# Mutations in a nanobody against citrate lyase subunit gamma

The target was citrate lyase subunit gamma (acyl carrier protein) from Negativicutes.

Target sequence: MELISKGRAGTLESGDICVVVEKCSDKGILIDLDSSVASLFGREIKAVITKTIQDLGFTSGVKVTATDKGALNCTIAARITAAVYRAAESTEFSWK

Starting nanobody, numbered sequentially along the chain: EVQLVESGGGLVQAGGSLRLSCVASGITYDLYLAAWYRQPPGNERDWVATIIDDETFYADSVKGRFTVSRDNAKNTLYLQMNSLEPEDTATYYCWDINKNIWGQGTLVTVSS

The predicted pose of the binder on its target:
């Protein structure tokens, strides 16, 4: 699976996270996080994003831009997964 | 300003061991979310291992041979490399994923 465009998932509503996943030239996984709870949970949010990206088979050349409004870890993982499939333009993920 | 400095690279015979260190400069800094990558001569930078808090993850090619650990008191990330093979020859980089800071790299050469 290869990233060929931007993929977006989630909303800016309370308890959600809005993510954009895209290909980049960086050698790793670049995370740009804006979170209403960043001082307390920013490390955990970045950890969940990193783990989810790696589990999907990406270890470099990925940029994630995320705006968090207090999402649970399971929501973060789900939004990242959806955004990755959309960035890869997978037909397996046909509803939005 | 925060910098990462790798060390411990060198020439080693196949089957040997090396321990790489990555020292983070900076007070109150931890390597909570960090990784090792390597760049073989003439190739792209490849993922080796990731540490997230106390949980570690490894590329299939190094599982069982390499171990990542962290010493928070010393702000140091380690890569213990055992049963080295010529294919492990590369420049090894540490990366602080949280702050997006890369080290300058340390060269490991494995001869047969």
């Amino acid at each position: 699976m290869e990233l060929i465009s931007k993929g977006r998932a989630g909303t800016l509503e309370s308890g959600d996270i809005c993510v954009v996943v895209e290909k980049c030239s960086d050698k790793g996984i670049l995370i740009d996080l804006d979170s209403s709870v960043a001082s307390l949970f920013g490390r955990e949010i970045k950890a969940v994003i990193t783990k989810t990206i790696q589990d999907l088979g990406f270890t470099s050349g990925v940029k994630v831009t995320a705006t968090d409004k207090g999402a649970l870890n399971c929501t973060i993982a789900a939004r990242i997964t959806a955004a990755v499939y959309r960035a890869a333009e997978s037909t397996e993920f046909s509803w939005k | 300003e925060v910098q990462l400095v790798e060390s411990g690279g060198g020439l080693v015979q196949a089957g040997g061991s090396l321990r790489l260190s990555c020292v983070a400069s900076g007070i109150t800094y931890d390597l909570y979310l960090a990784a090792w990558y390597r760049q073989p001569p003439g190739n792209e930078r490849d993922w080796v291992a990731t540490i997230i808090d106390d949980e570690t993850f490894y590329a299939d090619s190094v599982k069982g041979r390499f171990t990542v650990s962290r010493d928070n008191a010393k702000n140091t990330l380690y890569l213990q490399m055992n049963s080295l093979e010529p294919e492990d020859t590369a420049t090894y980089y540490c990366w602080d994923i949280n702050k997006n800071i890369w080290g300058q790299g340390t060269l490991v050469t494995v001869s047969s």

All structures and binding changes described here were predicted by computation, not observed in experiments.

## T50L and N98F

The first variant combined T50L in CDR2 with N98F in CDR3, and its predicted binding was far weaker than that of the starting design. Binder T50 had hydrogen-bonded to target Q54, and binder N98 to target K46. Neither new side chain could form hydrogen bonds, a possible cause of the decline, but the variant could not be placed reliably on the target and the two effects could not be separated. The starting design remained the baseline.

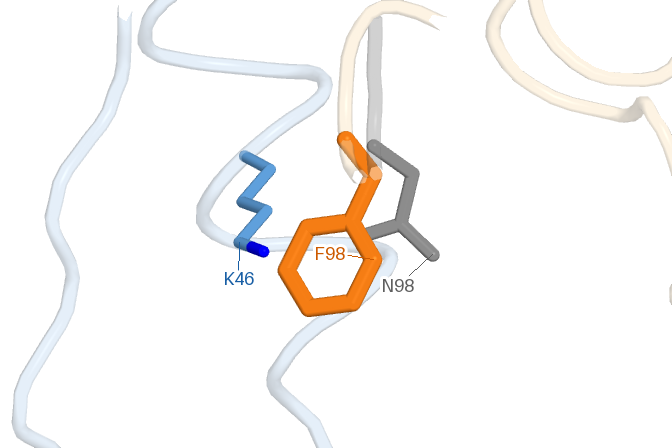
N98F near target K46, with the variant laid onto the earlier pose, the old side chain gray, the new one orange and the target residue blue. Each close-up shows one of several predicted models, with close polar atoms joined by dashes; a bond that most other predictions lack is treated as absent in the text.

## N98G

Predicted engagement of the target by the N98G variant waned sharply. Glycine removed the side chain that had hydrogen-bonded to target K46, and it may also have made CDR3 more flexible. No dependable pose was available to check either explanation, and the mutation was discarded.

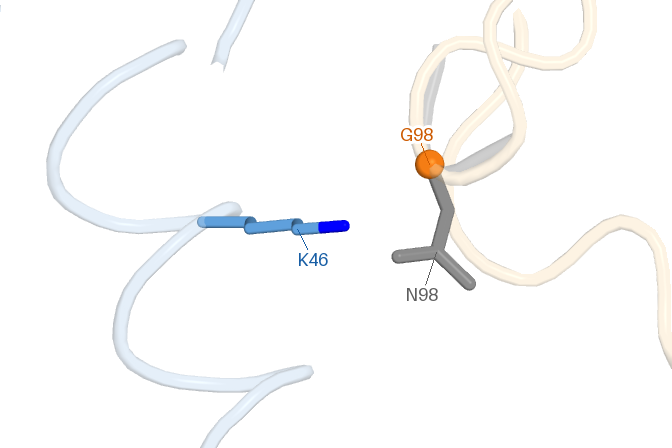
N98G near target K46, with the variant laid onto the earlier pose.

## I97M

On this prediction, I97M would make binding weaker. Binder I97, in CDR3, had only grazed target I29 and T50. A longer, more flexible hydrophobic chain apparently suited the site less well, although the variant's placement was too uncertain to show why. The baseline was unchanged.

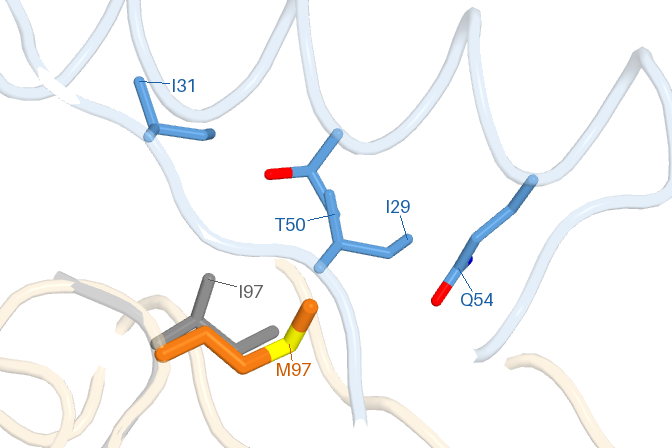
I97M with target I29, I31, T50 and Q54.

## Y32F

Introducing Y32F into the binder greatly raised its predicted affinity. In CDR1, Y32 had rested against target R43, and phenylalanine kept that contact while also reaching target E44. Elsewhere, binder Y37 gained packing against target G28, and binder N98 against target R43.

The two rings differ by only a hydroxyl group, which is costly to bury without a hydrogen-bond partner. Its removal may have let the ring settle more closely against the target helix. This variant became the baseline.

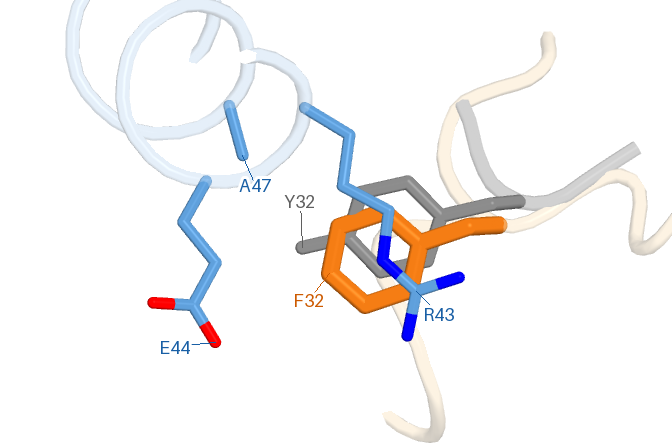
Y32F with target R43, E44 and A47.

## F57R

Against the target, F57R made for a better binder in the prediction. The CDR2 phenylalanine had simply lain against target K51. Arginine preserved that packing, hydrogen-bonded to the K51 backbone and formed a salt bridge with target D55, while binder E55 gained a salt bridge to target K51. Arginine probably suited the site because its aliphatic stem could pack while its charged tip reached polar partners. The mutation was carried forward.

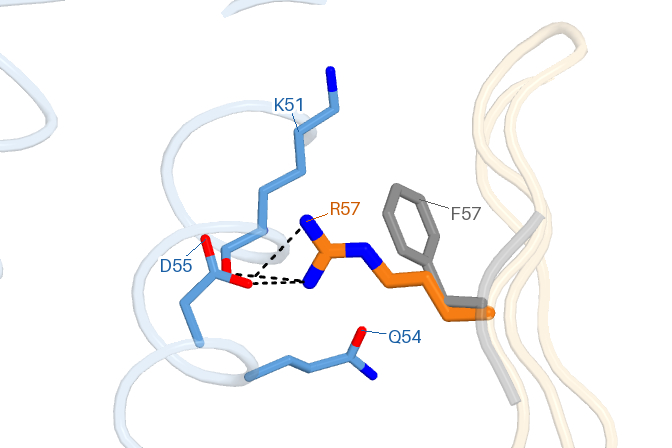
F57R with target K51, Q54 and D55.

## I97Q and N98L

The next variant paired I97Q with N98L in CDR3, and its computed binding was stronger than that of the baseline. Where isoleucine had made only glancing contact, Q97 hydrogen-bonded to target T50 and to the backbone of target I29. L98 gave up the asparagine's hydrogen bonds to target K46 but packed against both target R43 and K46, whose long side chains offer nonpolar surface despite their charge.

Binder I52 also gained contact with target A47 as binder L33 lost it, and binder W95 reached target L30. Neither mutation was tested alone, so the credit belonged to the pair, and both entered the baseline.

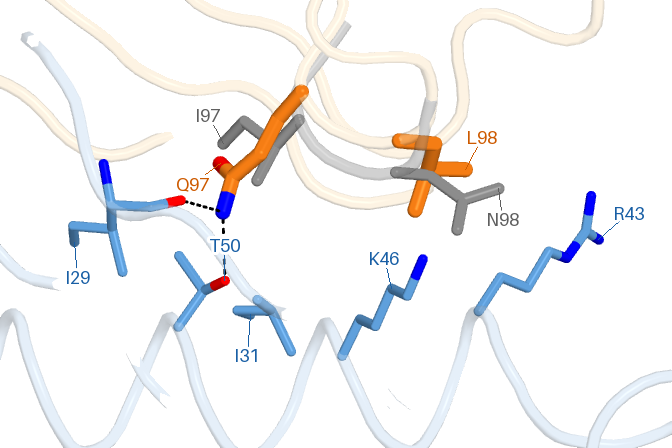
I97Q and N98L with target I29, I31, R43, K46 and T50.

## R57K and K99N

Modelled engagement of the target waned with R57K and K99N. In the baseline, binder R57 now hydrogen-bonded to target Q54 in addition to its contacts with K51 and D55. Lysine kept the D55 salt bridge and packed against Q54, but lost both hydrogen bonds and the K51 packing. Binder position 99, in CDR3, had no persistent target contact before or after, which made R57K the likelier cause. Neither mutation was kept.

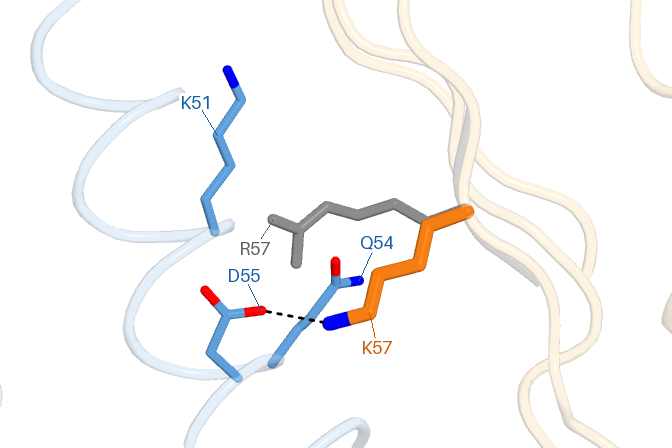
R57K with target K51, Q54 and D55.

## L33D

According to the prediction, L33D would make binding much weaker. Binder L33, in CDR1, had packed against target K46. Aspartate instead lay against target R43 and formed a salt bridge with it, while binder D30 lost its own bridge to that residue. The binder thus exchanged one salt bridge for another and surrendered a hydrophobic contact, which plausibly explained the loss. New packing by binder I52, E55 and N100 did not compensate, and leucine was retained.

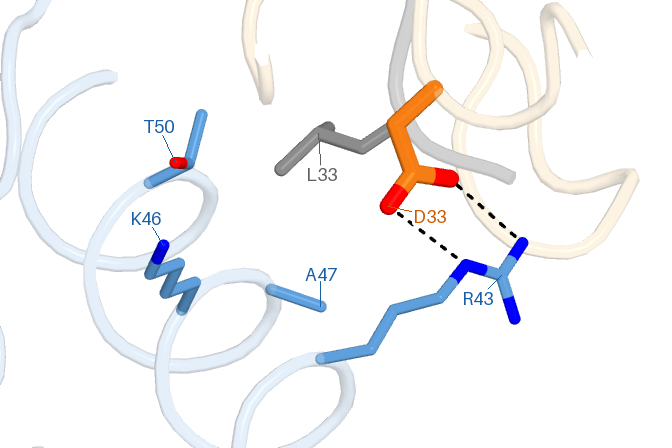
L33D with target R43, K46, A47 and T50.

## R57E

Introducing R57E greatly lowered the binder's expected affinity. Glutamate replaced all of the arginine's contacts with a salt bridge to target K51, and binder E55 lost its bridge to the same lysine. The two acidic residues appeared to compete for one partner, and a negative charge near target D55 may have added repulsion. The mutation was rejected.

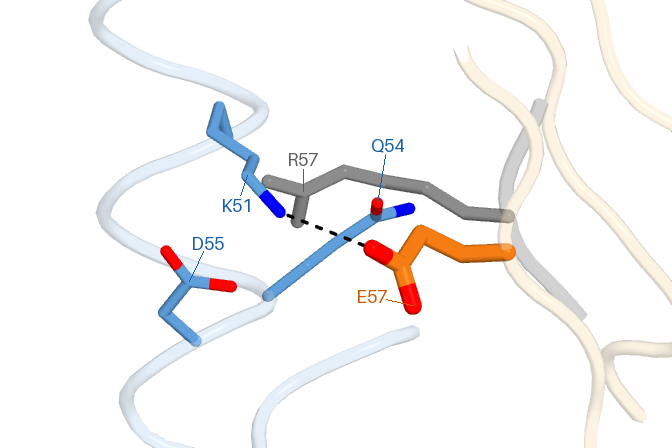
R57E with target K51, Q54 and D55.

## R57L

R57L made for a far worse binder in the model. Leucine packed against target K51 and Q54, and further packing appeared from binder W47 and E55, but the arginine's hydrogen bonds and its salt bridge to target D55 were gone. Nonpolar contact seemed a poor substitute for these polar interactions, and the baseline kept R57.

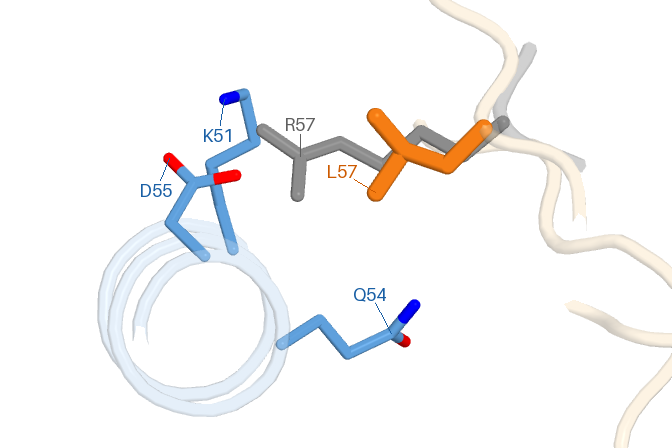
R57L with target K51, Q54 and D55.

## R57K

Here R57K was assessed alone, and predicted binding was weaker than that of the baseline. Lysine retained the salt bridge to target D55, packed against target Q54 and hydrogen-bonded to its backbone, but no longer touched target K51. The penalty was smaller than with leucine or glutamate. This suggested that positive charge supplied part of the arginine's value, and that its reach and broad guanidinium group supplied more. Lysine was not adopted.

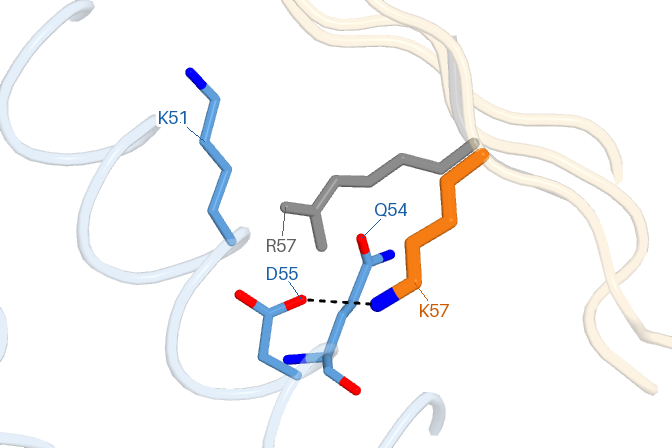
R57K with target K51, Q54 and D55.

## I52A and E55Y

With I52A and E55Y, both in CDR2, computed engagement of the target diminished. Binder I52 had packed against target A47 and K51, whereas alanine scarcely reached A47. Y55 packed against both residues and hydrogen-bonded to their backbones, but the E55 salt bridge to K51 disappeared, as did the bond from binder R57 to the K51 backbone. The tyrosine's new contacts apparently did not repay the combined losses, though neither mutation could be blamed alone. Both were dropped.

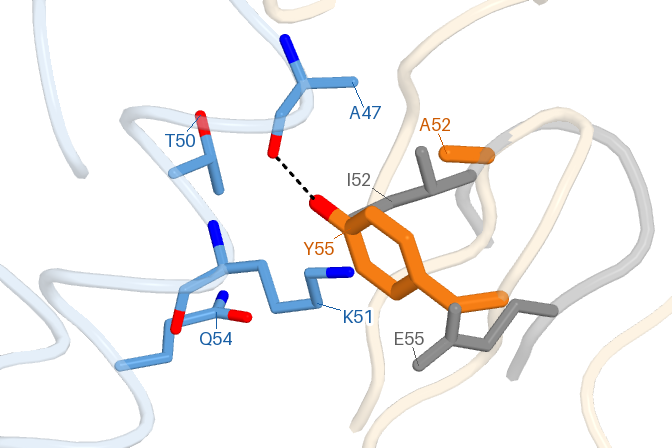
I52A and E55Y with target A47, T50, K51 and Q54.

## L98I

On this prediction, L98I would make binding essentially no different. Isoleucine lay against target R43 and K46 just as leucine had, suggesting that this surface accepted an aliphatic side chain of that size with either branching pattern. L98 stayed in the baseline.

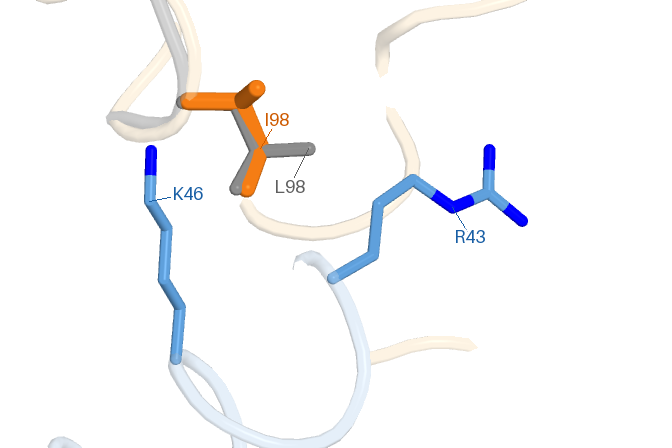
L98I with target R43 and K46.

## D30S and I52L

Introducing D30S and I52L lowered the predicted affinity. In CDR1, serine lost the aspartate's salt bridge to target R43 and only brushed that residue. Binder L52 kept the packing against target A47 and K51 and added target T50. The missing salt bridge was the most visible change, but an altered fit at position 52 could also have been responsible. The pair was set aside.

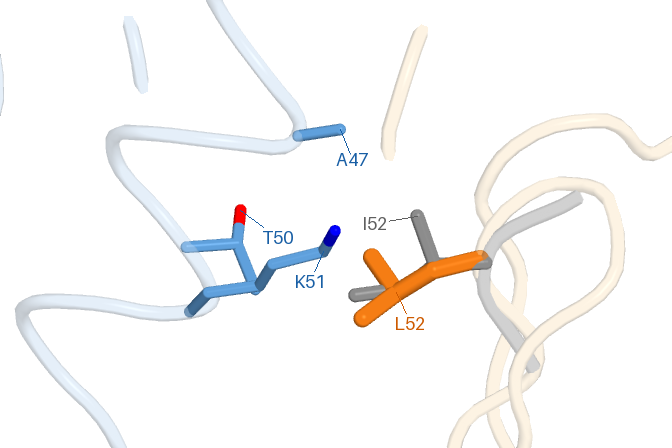
I52L with target A47, T50 and K51.

## D30N

D30N made for a binder of about the same predicted strength. Like serine, asparagine lost the salt bridge and hardly contacted target R43, so the bridge appeared to contribute little. By inference, I52L became the likelier source of the preceding decline, although its contacts did not explain why. The baseline kept D30.

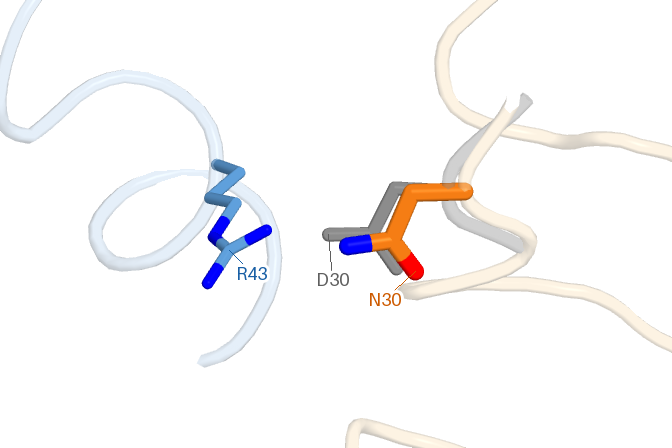
D30N with target R43.

## N100F

For the N100F variant, modelled binding was weaker than that of the baseline. Binder N100, in CDR3, had lightly touched target L30. Phenylalanine made similarly marginal contact with target I31, and binder W95 lost its packing against L30. The ring may have disturbed a useful neighbor without finding a surface of its own, and it was not retained.

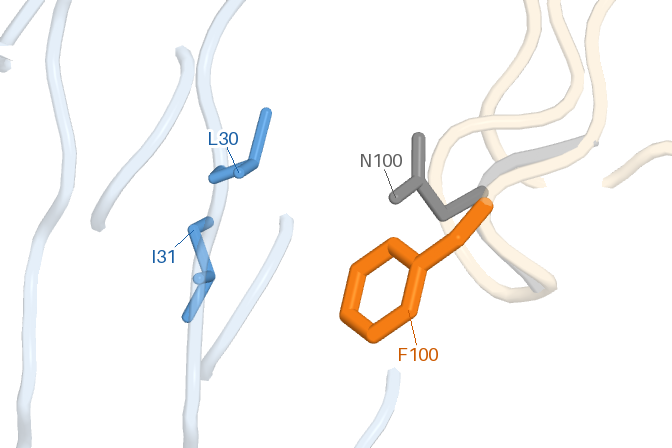
N100F with target L30 and I31.

## L33Y

Predicted engagement of the target fell steeply with L33Y. Tyrosine kept the leucine's contact with target K46 and added target A47, so the contacts alone did not account for the result. One possibility was that the site fitted a medium-sized nonpolar residue and tolerated neither a bulky ring nor, as with aspartate, a charge. L33 remained.

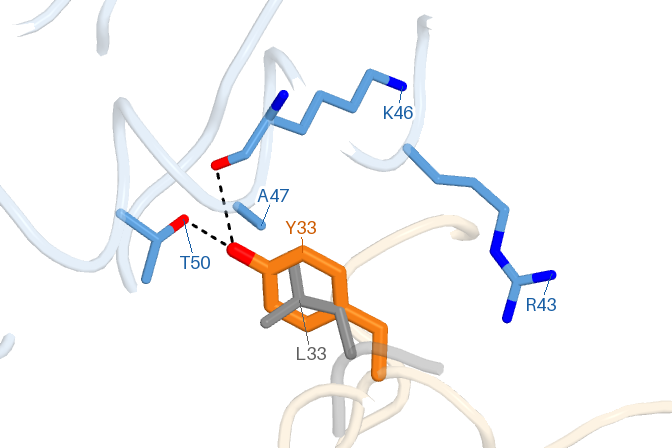
L33Y with target R43, K46, A47 and T50.

## L33Y and R57N

By the calculation, L33Y together with R57N would make binding much weaker. No trustworthy pose emerged, so the new contacts were unknown. Asparagine is uncharged and probably too short to span target K51, Q54 and D55 as arginine had. However, L33Y had already been very damaging alone, so the share due to R57N could not be judged. The baseline stood.

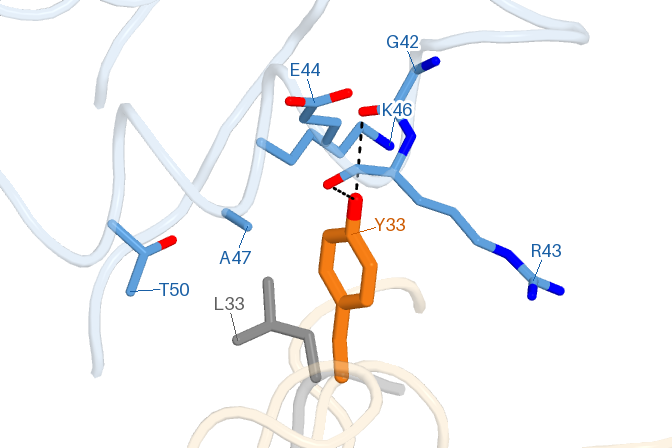
L33Y with target G42, R43, E44, K46, A47 and T50.

## F32E and R57Y

Introducing F32E and R57Y sharply lowered the computed affinity. In this baseline, binder F32 packed against target R43 and A47. Glutamate kept the R43 contact and added a salt bridge there, but lost A47. Binder Y57 retained only packing against target K51, and binder E55 lost its salt bridge to that lysine. Either mutation could have contributed, and neither was carried forward.

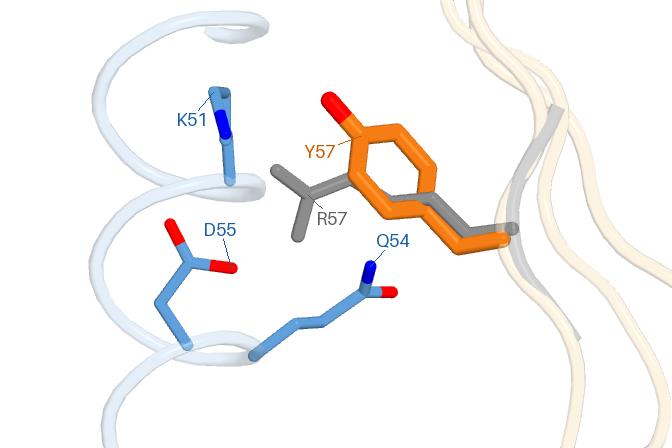
R57Y with target K51, Q54 and D55.

## The resulting design

The best design carried Y32F, F57R, I97Q and N98L. It was predicted to bind far more strongly than the starting nanobody, and its interface was modelled with confidence.

Final sequence: EVQLVESGGGLVQAGGSLRLSCVASGITYDLFLAAWYRQPPGNERDWVATIIDDETRYADSVKGRFTVSRDNAKNTLYLQMNSLEPEDTATYYCWDQLKNIWGQGTLVTVSS

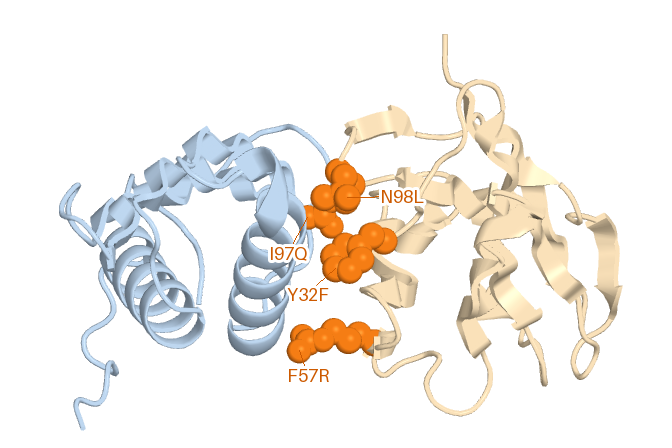
The whole final complex, with the target pale blue, the binder pale orange and the side chains that differ from the start as orange spheres.

## What this target wants from a binder

Around target R43, K46 and A47, the predictions favored nonpolar binder side chains: phenylalanine at 32, leucine at 33, and leucine or isoleucine at 98. The positive charge of this patch was a poor guide. Variants with a new acid at 32 or 33 fared much worse, and the salt bridge from binder D30 appeared dispensable.

Farther along the helix, at target K51, Q54 and D55, the predictions favored arginine at binder position 57, which combined packing, hydrogen bonds and a salt bridge. Binder I52 and E55 supported it by engaging target K51. Between helix and strand, glutamine at 97, introduced together with L98, bonded to target T50 and the I29 backbone.

Binder W95 covered target G28 to L30, while binder framework residues Y37, E44, R45, W47 and W102 met the target loops at K27, G28 and T59. These positions were never varied, so their preferences remained untested, and binder T50, which bonded to target Q54, was never changed alone.

The predictions argued against replacing binder R57, placing aspartate or tyrosine at 33, methionine at 97, glycine at 98 or phenylalanine at 100. More generally, they disfavored adding a salt bridge that merely took over the partner of an existing one.